# Reading the interface of a minibinder for a DNA repair methyltransferase

The target is a bacterial methylated-DNA--protein-cysteine methyltransferase: MNAAAPSEVRSIDWYESPVGPLIARATDSALCGLSFCDADRLQERLHELRERHAMTLQAGSNRVLNDLRVQLAEYFAGQRQTFTMSLRSPGTPFQERVWAALCEIPYGETWSYLQLAVRIGDALATRAVGYANGANPIAIVIPCHRVINADGGDGGYGGGLWRKRILLDLERGQGSLAL

The starting design is a minibinder of 67 residues: MTRRERRRLRRKRERASELFGMLIAHIRAYPDDEEEREEWEERLRELLRRWLEALRAVEEEKARIRQ

Structure prediction before any mutation:
């Protein structure tokens, strides 16, 4: 019911980060996307942006993106564990349940795909949970990197396993990216 | 970091931001006509290449400053 008006402006900007450049997009009130900029995936992501937002997309920053810039810098410095901006990530009802449950995984902890499926009330849905986890539109802030295989293996990560390992090591206190 | 190093890094960041703006403007200019889409795709790849090069230049300058 809160579908954005077709004219609602979405600012889009980029950030340097220890895990490579990031592209972020936000309305004036909510963060809508945060993605990695690998060359081999970036053209596909730009096509996605074209299809979803072309008429309303504006390069530059806004209040939400300025807050995100500060909070990401603090996060990568090991000084921030939670993000405070409002999120706007419409998806299917199932996707939204999964993404909300991801936000319950504490900083420095991990859940298995099965634990996530149980949390959303359907222990038989581990494969579907994995797909929804991979469809997360707001990397890092919705912490899909905190989901791993039950055997302790990393599982997948849309930004590449090297990024997942860096994020997990940071949150476990094993790596400082500010040094 | 010296004043000269700060200026060089700032210029590289500004170039990356300029190219990013051009990339976004190009995305907004997606043609309705299918016959124009191949040329649009070629320009997209060129703008992307230039932006990625500018990002690499920022990282290289940061690395030089750390040395």

The site on the target includes strand residues I12, D13, W14 and I23, with loop residues E16, P21 and C37 nearby. It extends to a strand carrying L57, Q58 and A59 and to a helix presenting L42, Q43, L46, H47 and R50. The binder lays two helices across this surface.

All structures and outcomes here are computational predictions, and none comes from an experimental measurement. Each round makes one or more replacements in the working design, the best binder so far, and compares the variant with it.

## Round 1: G21E

Is G21E expected to increase the binder's affinity for the target? No, a decrease is expected. G21, on the binder's first helix, only grazes target A59. Glutamate adds bulk and a negative charge where there was no side chain, and there may be little room for either. The variant has no reliable pose in which to check that idea. Glycine stays.

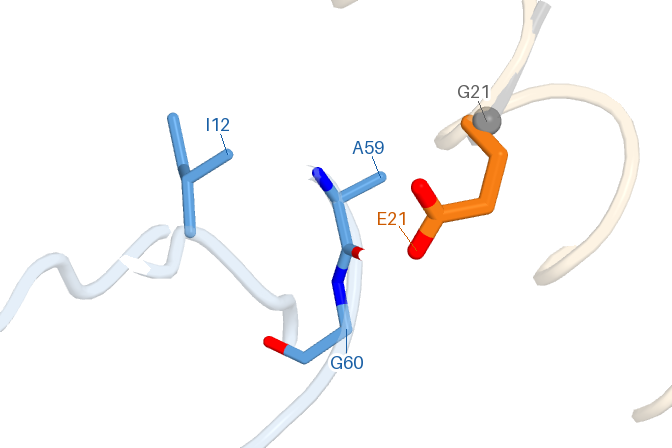
G21E laid onto the earlier design's pose near target I12, A59 and G60, with the old residue gray, the new side chain orange and target residues blue. Each close-up shows one of several predicted models, with close polar atoms joined by dashes; the text follows the consensus of the predictions, so the two can differ.

## Round 2: R13K+E59D

Is R13K+E59D likely to make the binder stickier toward the target? No, it is predicted to be far less sticky. Binder R13, on the first helix, forms a salt bridge with target E16, while binder E59, on the second, holds a like charge near that same glutamate.

Both replacements preserve charge but shorten the side chain, so reach and geometry may matter around target E16. The variant cannot be placed with confidence, and neither replacement can be blamed alone. Both are dropped.

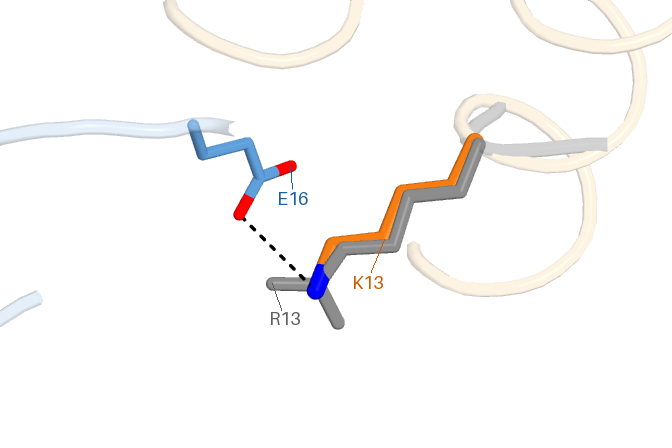
R13K beside target E16.

## Round 3: L55M

A quick check on L55M: gain, loss, or wash? A predicted loss. Binder L55, on the second helix, rests against target W14 and P21. Methionine is also nonpolar, but it is unbranched and more flexible, and may fill this space less snugly. With no dependable pose for the variant, that remains an inference. The working design keeps leucine.

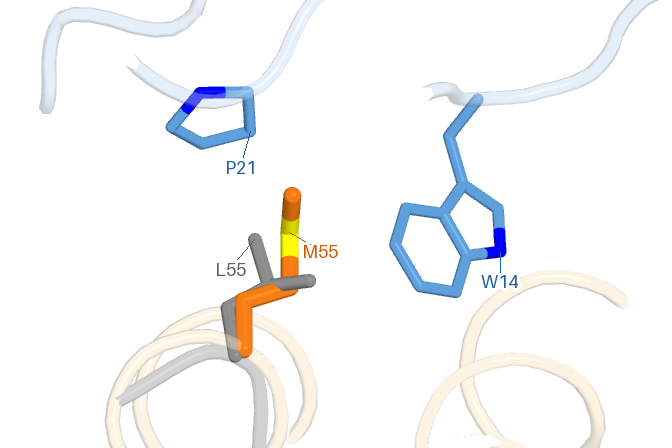
L55M with target W14 and P21.

## Round 4: F20L+L44T

Does the F20L+L44T variant show enhanced affinity over the working design? Yes, its computed affinity is greatly enhanced. On the binder's first helix, F20 lies against target I12, D13, W14 and I23, and the smaller L20 retains I12 and D13. On the second helix, L44 only skims target Q43, L46 and H47, and T44 makes no lasting contact.

Elsewhere, binder I24 gains target Q58, binder L55 gains target C37 and binder V58 gains target E16, while binder W40 and E41 lose target H47. Removing the ring may let the helices settle more favorably, but the two replacements are not tested separately. Both are carried forward.

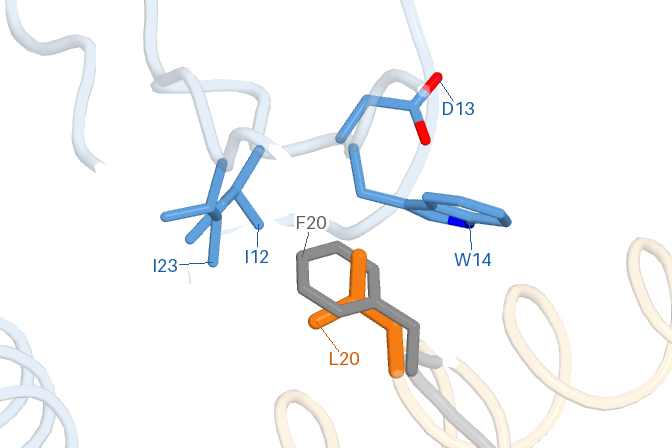
F20L among target I12, D13, W14 and I23.

## Round 5: R28I

Does R28I leave the target bound more firmly than the working design does? Yes, more firmly, according to the prediction. Binder R28, near the end of the first helix, makes hydrogen bonds to the backbone of target M55 and L57. Isoleucine gives these up and nestles against target L57.

Hydrogen bonds at a surface compete with water, and holding a long arginine still has a cost, so a compact nonpolar contact may be the better bargain. R28I joins the working design.

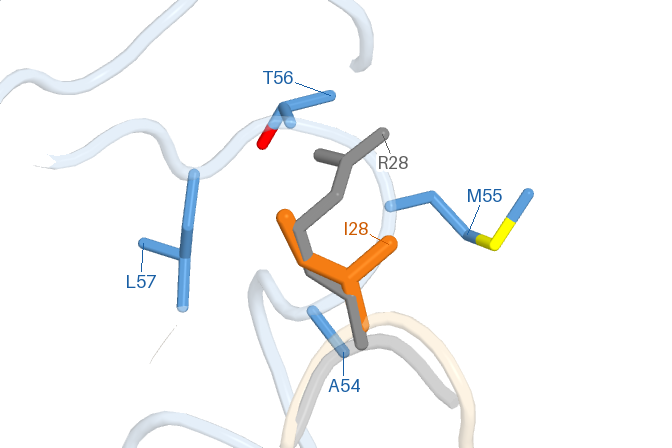
R28I alongside target A54, M55, T56 and L57.

## Round 6: L52T

Is L52T expected to raise affinity for the target? No, a large decrease is expected. Binder L52, on the second helix, leans on target A39, which the shorter, more polar threonine hardly reaches. The pose shifts and some new contacts form, but binder R13 loses its salt bridge to target E16, and binder A16 and L20 come away from target W14 and I12, respectively. Leucine may therefore help to seat the whole binder, and it is retained.

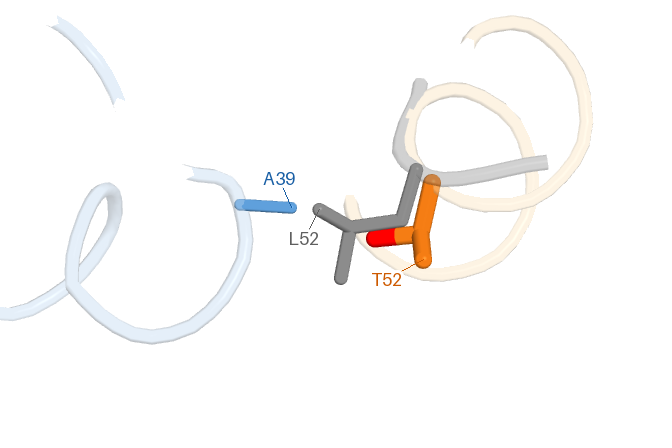
L52T near target A39, with the old binder laid onto the new pose.

## Round 7: E41S

Is E41S likely to make the binder stickier? No, the prediction is that it becomes much less sticky. In the working design, E41 on the second helix forms a salt bridge with target R50. Serine has neither the charge nor the length to do the same. Losing that pairing is a plausible cause, although the variant yields no trustworthy pose. Glutamate stays.

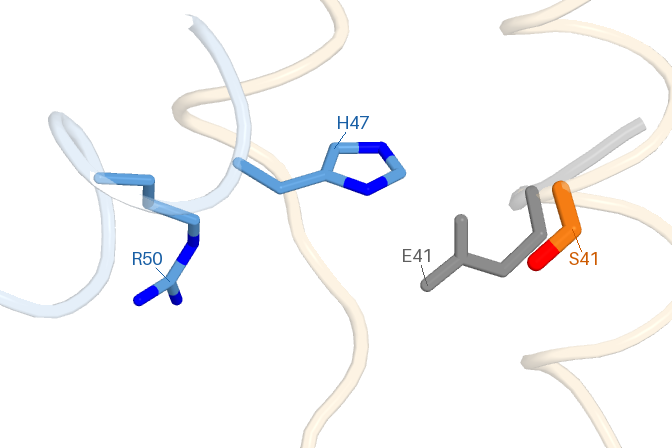
E41S with target H47 and R50.

## Round 8: T44F

Is T44F a gain, a loss, or a wash? A computed gain. Binder T44 has no persistent contact with the target, whereas phenylalanine reaches from the second helix to Q43 and L46 on the target's helix. Its broad ring probably covers the leucine and the nonpolar part of the glutamine, surface that threonine leaves unused. T44F is carried forward.

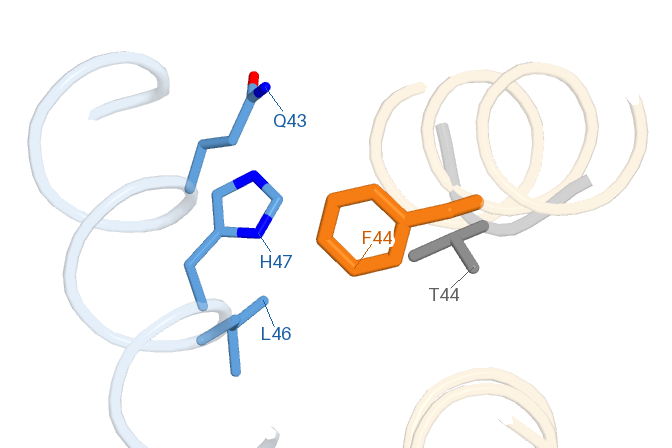
T44F facing target Q43, L46 and H47.

## Round 9: L55F

Does the L55F variant show higher affinity than the working design? No, its modelled affinity is sharply diminished. Binder L55 now sits against target W14, P21 and C37. Phenylalanine keeps W14 and P21 but exchanges C37 for E16. Binder W51 picks up target P21, while binder R13 and L52 lose their packing with target E16 and C37, respectively.

The ring seems to disturb its neighbors. Taken with the methionine result, this suggests that leucine's shape matters as well as its nonpolar character. Leucine remains.

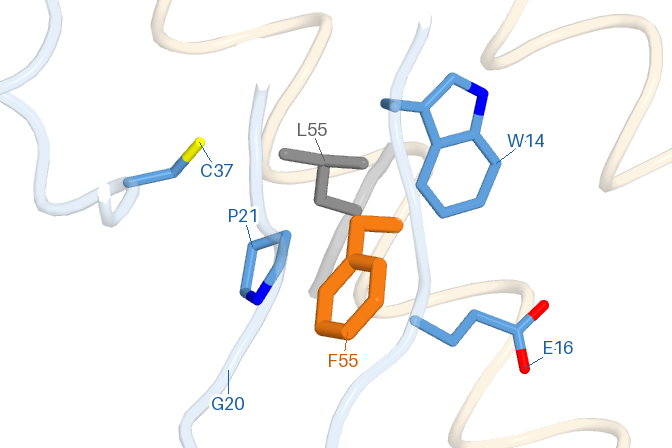
L55F among target W14, E16, G20, P21 and C37.

## Round 10: A16F

Would A16F leave the target more firmly bound? No, it is predicted to be bound far less firmly. Binder A16, on the first helix, sets its methyl group against target W14. Where so short a side chain already makes contact, a phenyl ring could force the two surfaces apart, though no convincing pose is available to show it. Alanine is kept.

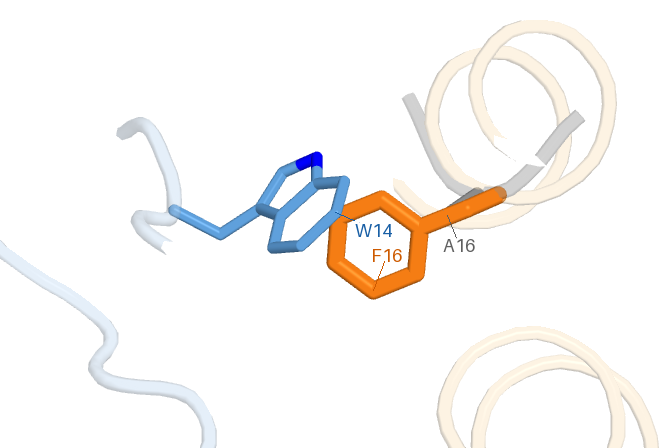
A16F beside target W14, with the variant laid onto the earlier design's pose.

## Round 11: L52F

Should we expect L52F to increase affinity? No, little change is expected. In the current working design, L52 contacts target C37. Phenylalanine preserves that contact and adds target L42, without a clear benefit. Unlike binder position 55, this position appears to accept either of these large nonpolar side chains. The working design keeps leucine.

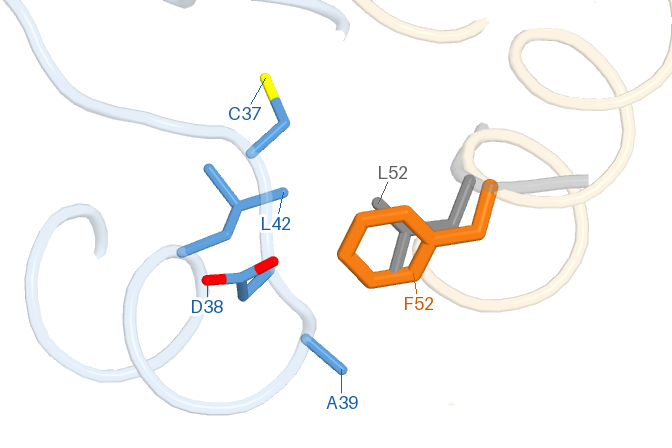
L52F with target C37, D38, A39 and L42.

## Round 12: I28V

Is the binder likely to be stickier with I28V? No, its predicted stickiness is about the same. Valine is one carbon smaller than isoleucine, but it is also branched and nonpolar, and it still meets target L57. The extra carbon apparently contributes little. Isoleucine stays in place.

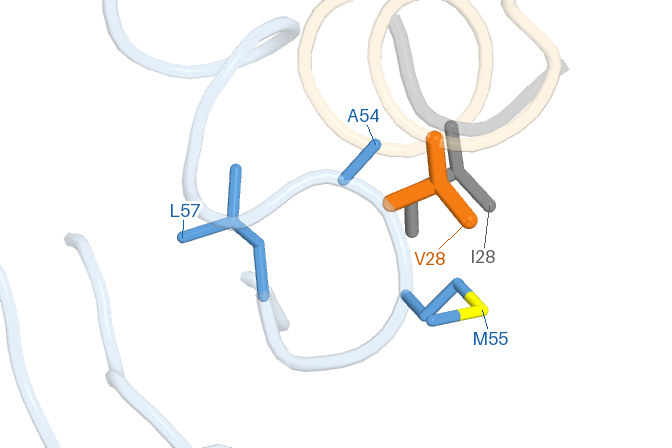
I28V near target A54, M55 and L57.

## Round 13: A29S

What about A29S: gain, loss, or wash? A wash, as modelled. Binder position 29 lies at the end of the first helix, where neither alanine nor serine keeps up any contact with the target. The added hydroxyl presumably meets only water or the binder itself. The replacement is not adopted.

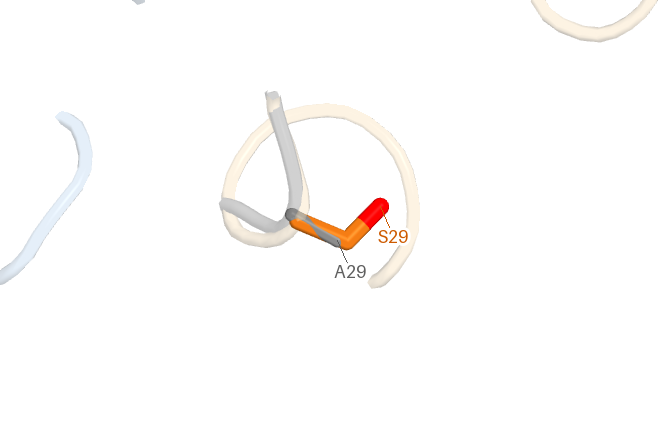
A29S, with no target residue close enough to be drawn.

## Round 14: W51I

Does W51I enhance affinity over the working design? No, the computed affinity is comparable. Binder W51, on the second helix, touches target W14, I23 and C37, and isoleucine holds none of these steadily. Binder I27 and E41 gain packing with target L49 and H47, respectively, while binder F44 loses target Q43.

The contacts do not readily explain why removing so large a side chain costs so little. The new ones may compensate, or the tryptophan may contribute less than its size suggests. The working design is unchanged.

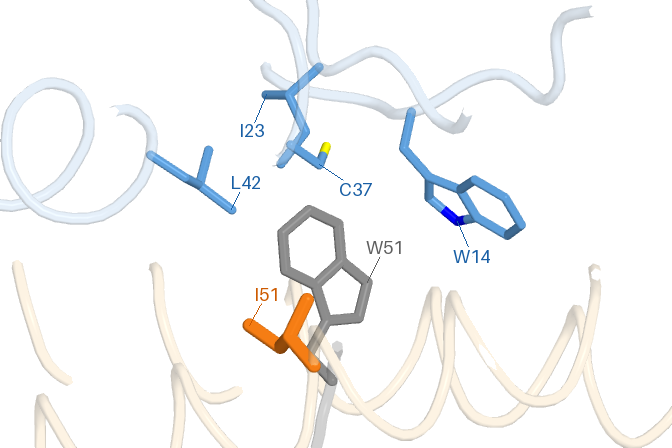
W51I among target W14, I23, C37 and L42.

## Round 15: F44D

Does F44D give a firmer hold on the target than the working design has? No, a weaker hold is predicted. Aspartate trades the ring's packing against target Q43 and L46 for hydrogen bonds to target Q43 and H47, and binder W40 loses its contact with target R50. The new bonds probably fail to repay the lost packing and the cost of drawing a charge partly out of water. Phenylalanine is retained.

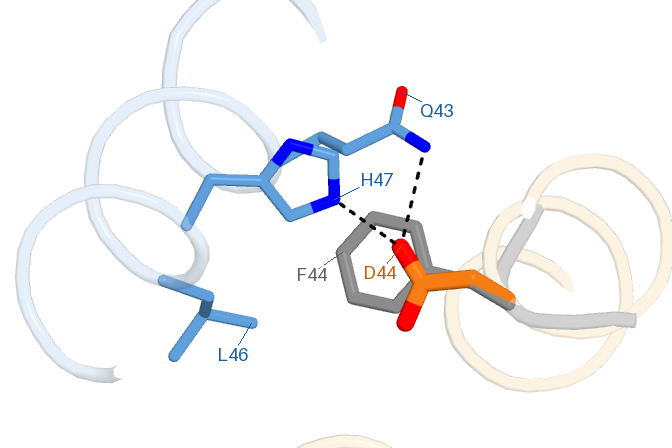
F44D facing target Q43, L46 and H47.

## Round 16: L52K

Is L52K expected to increase the binder's affinity? No, a steep decrease is expected. Lysine gives up leucine's contact with target C37 and only brushes target A39. The binder's first helix gains some contacts, but its L20 loses target I12 and D13, and its I24 loses target Q58.

Threonine and lysine both fare badly here while phenylalanine is tolerated, which points to a need for nonpolar bulk. Leucine stays.

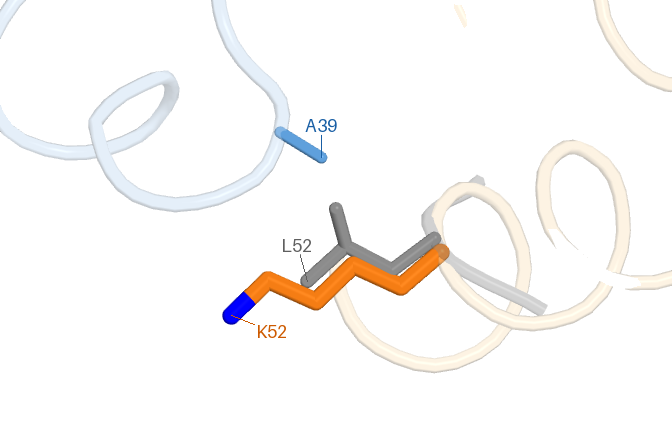
L52K near target A39, with the old binder laid onto the new pose.

## Round 17: L20Q

Is L20Q likely to make the binder stickier toward the target? No, it is modelled as far less sticky. In the working design, L20 covers target I12, D13 and W14. Glutamine is of roughly similar size, but its amide needs hydrogen-bond partners that this largely nonpolar patch may not supply. The variant's pose is too uncertain to confirm this, and the replacement is discarded.

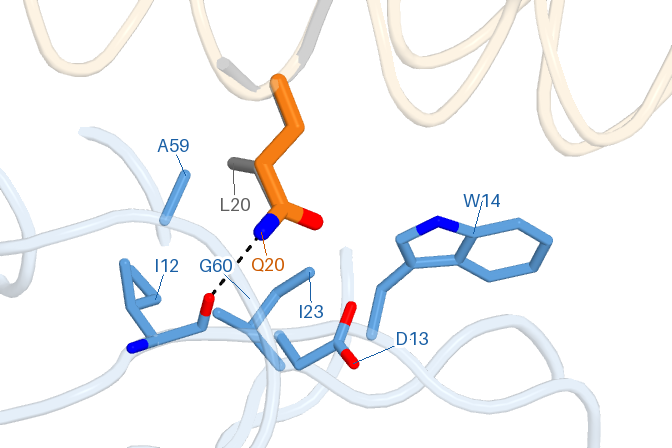
L20Q with target I12, D13, W14, I23, A59 and G60.

## Round 18: A16L

A quick check on A16L: gain, loss, or wash? A large predicted loss. Like phenylalanine before it, leucine replaces the small methyl group lying against target W14 and leaves the binder without a well-defined pose. An aromatic and an aliphatic side chain give the same result, so size is the likely problem. Alanine remains.

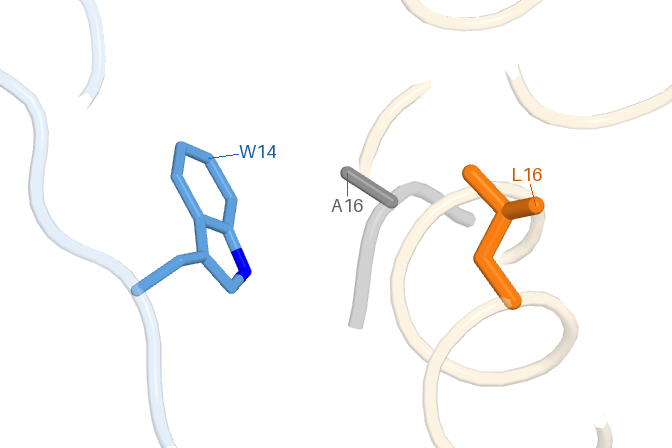
A16L beside target W14, with the variant laid onto the earlier design's pose.

## The resulting design and what the target wants

The best design overall carries F20L+R28I+L44F relative to the start and is predicted to bind far better. Its sequence is: MTRRERRRLRRKRERASELLGMLIAHIIAYPDDEEEREEWEERFRELLRRWLEALRAVEEEKARIRQ

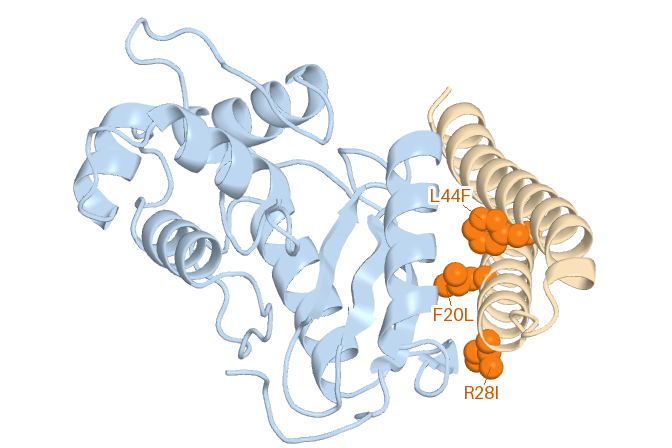
The whole final complex, with the target pale blue, the binder pale orange and the side chains changed by F20L+R28I+L44F shown as orange spheres.

The predictions favor closely fitted nonpolar side chains around target W14: alanine at binder position 16 and leucine at positions 20 and 55. The advantage of leucine over phenylalanine at 20 is seen only together with L44T. They also favor leucine or phenylalanine at binder position 52 against target C37, phenylalanine at 44 against target Q43 and L46, and isoleucine or valine at 28 against target L57.

Around this packing, the favored design pairs binder E41 with target R50, and binder R13 and K62 with target E16, though K62 is never varied. Binder positions 29 and 51 each tolerate the one replacement tried.

In the binder, the predictions argue against bulk at 16, glutamate at 21, polar or charged side chains at 20 and 52, aspartate at 44, and methionine or phenylalanine at 55. They also disfavor serine at 41 and shortening the charged side chains at 13 and 59 together.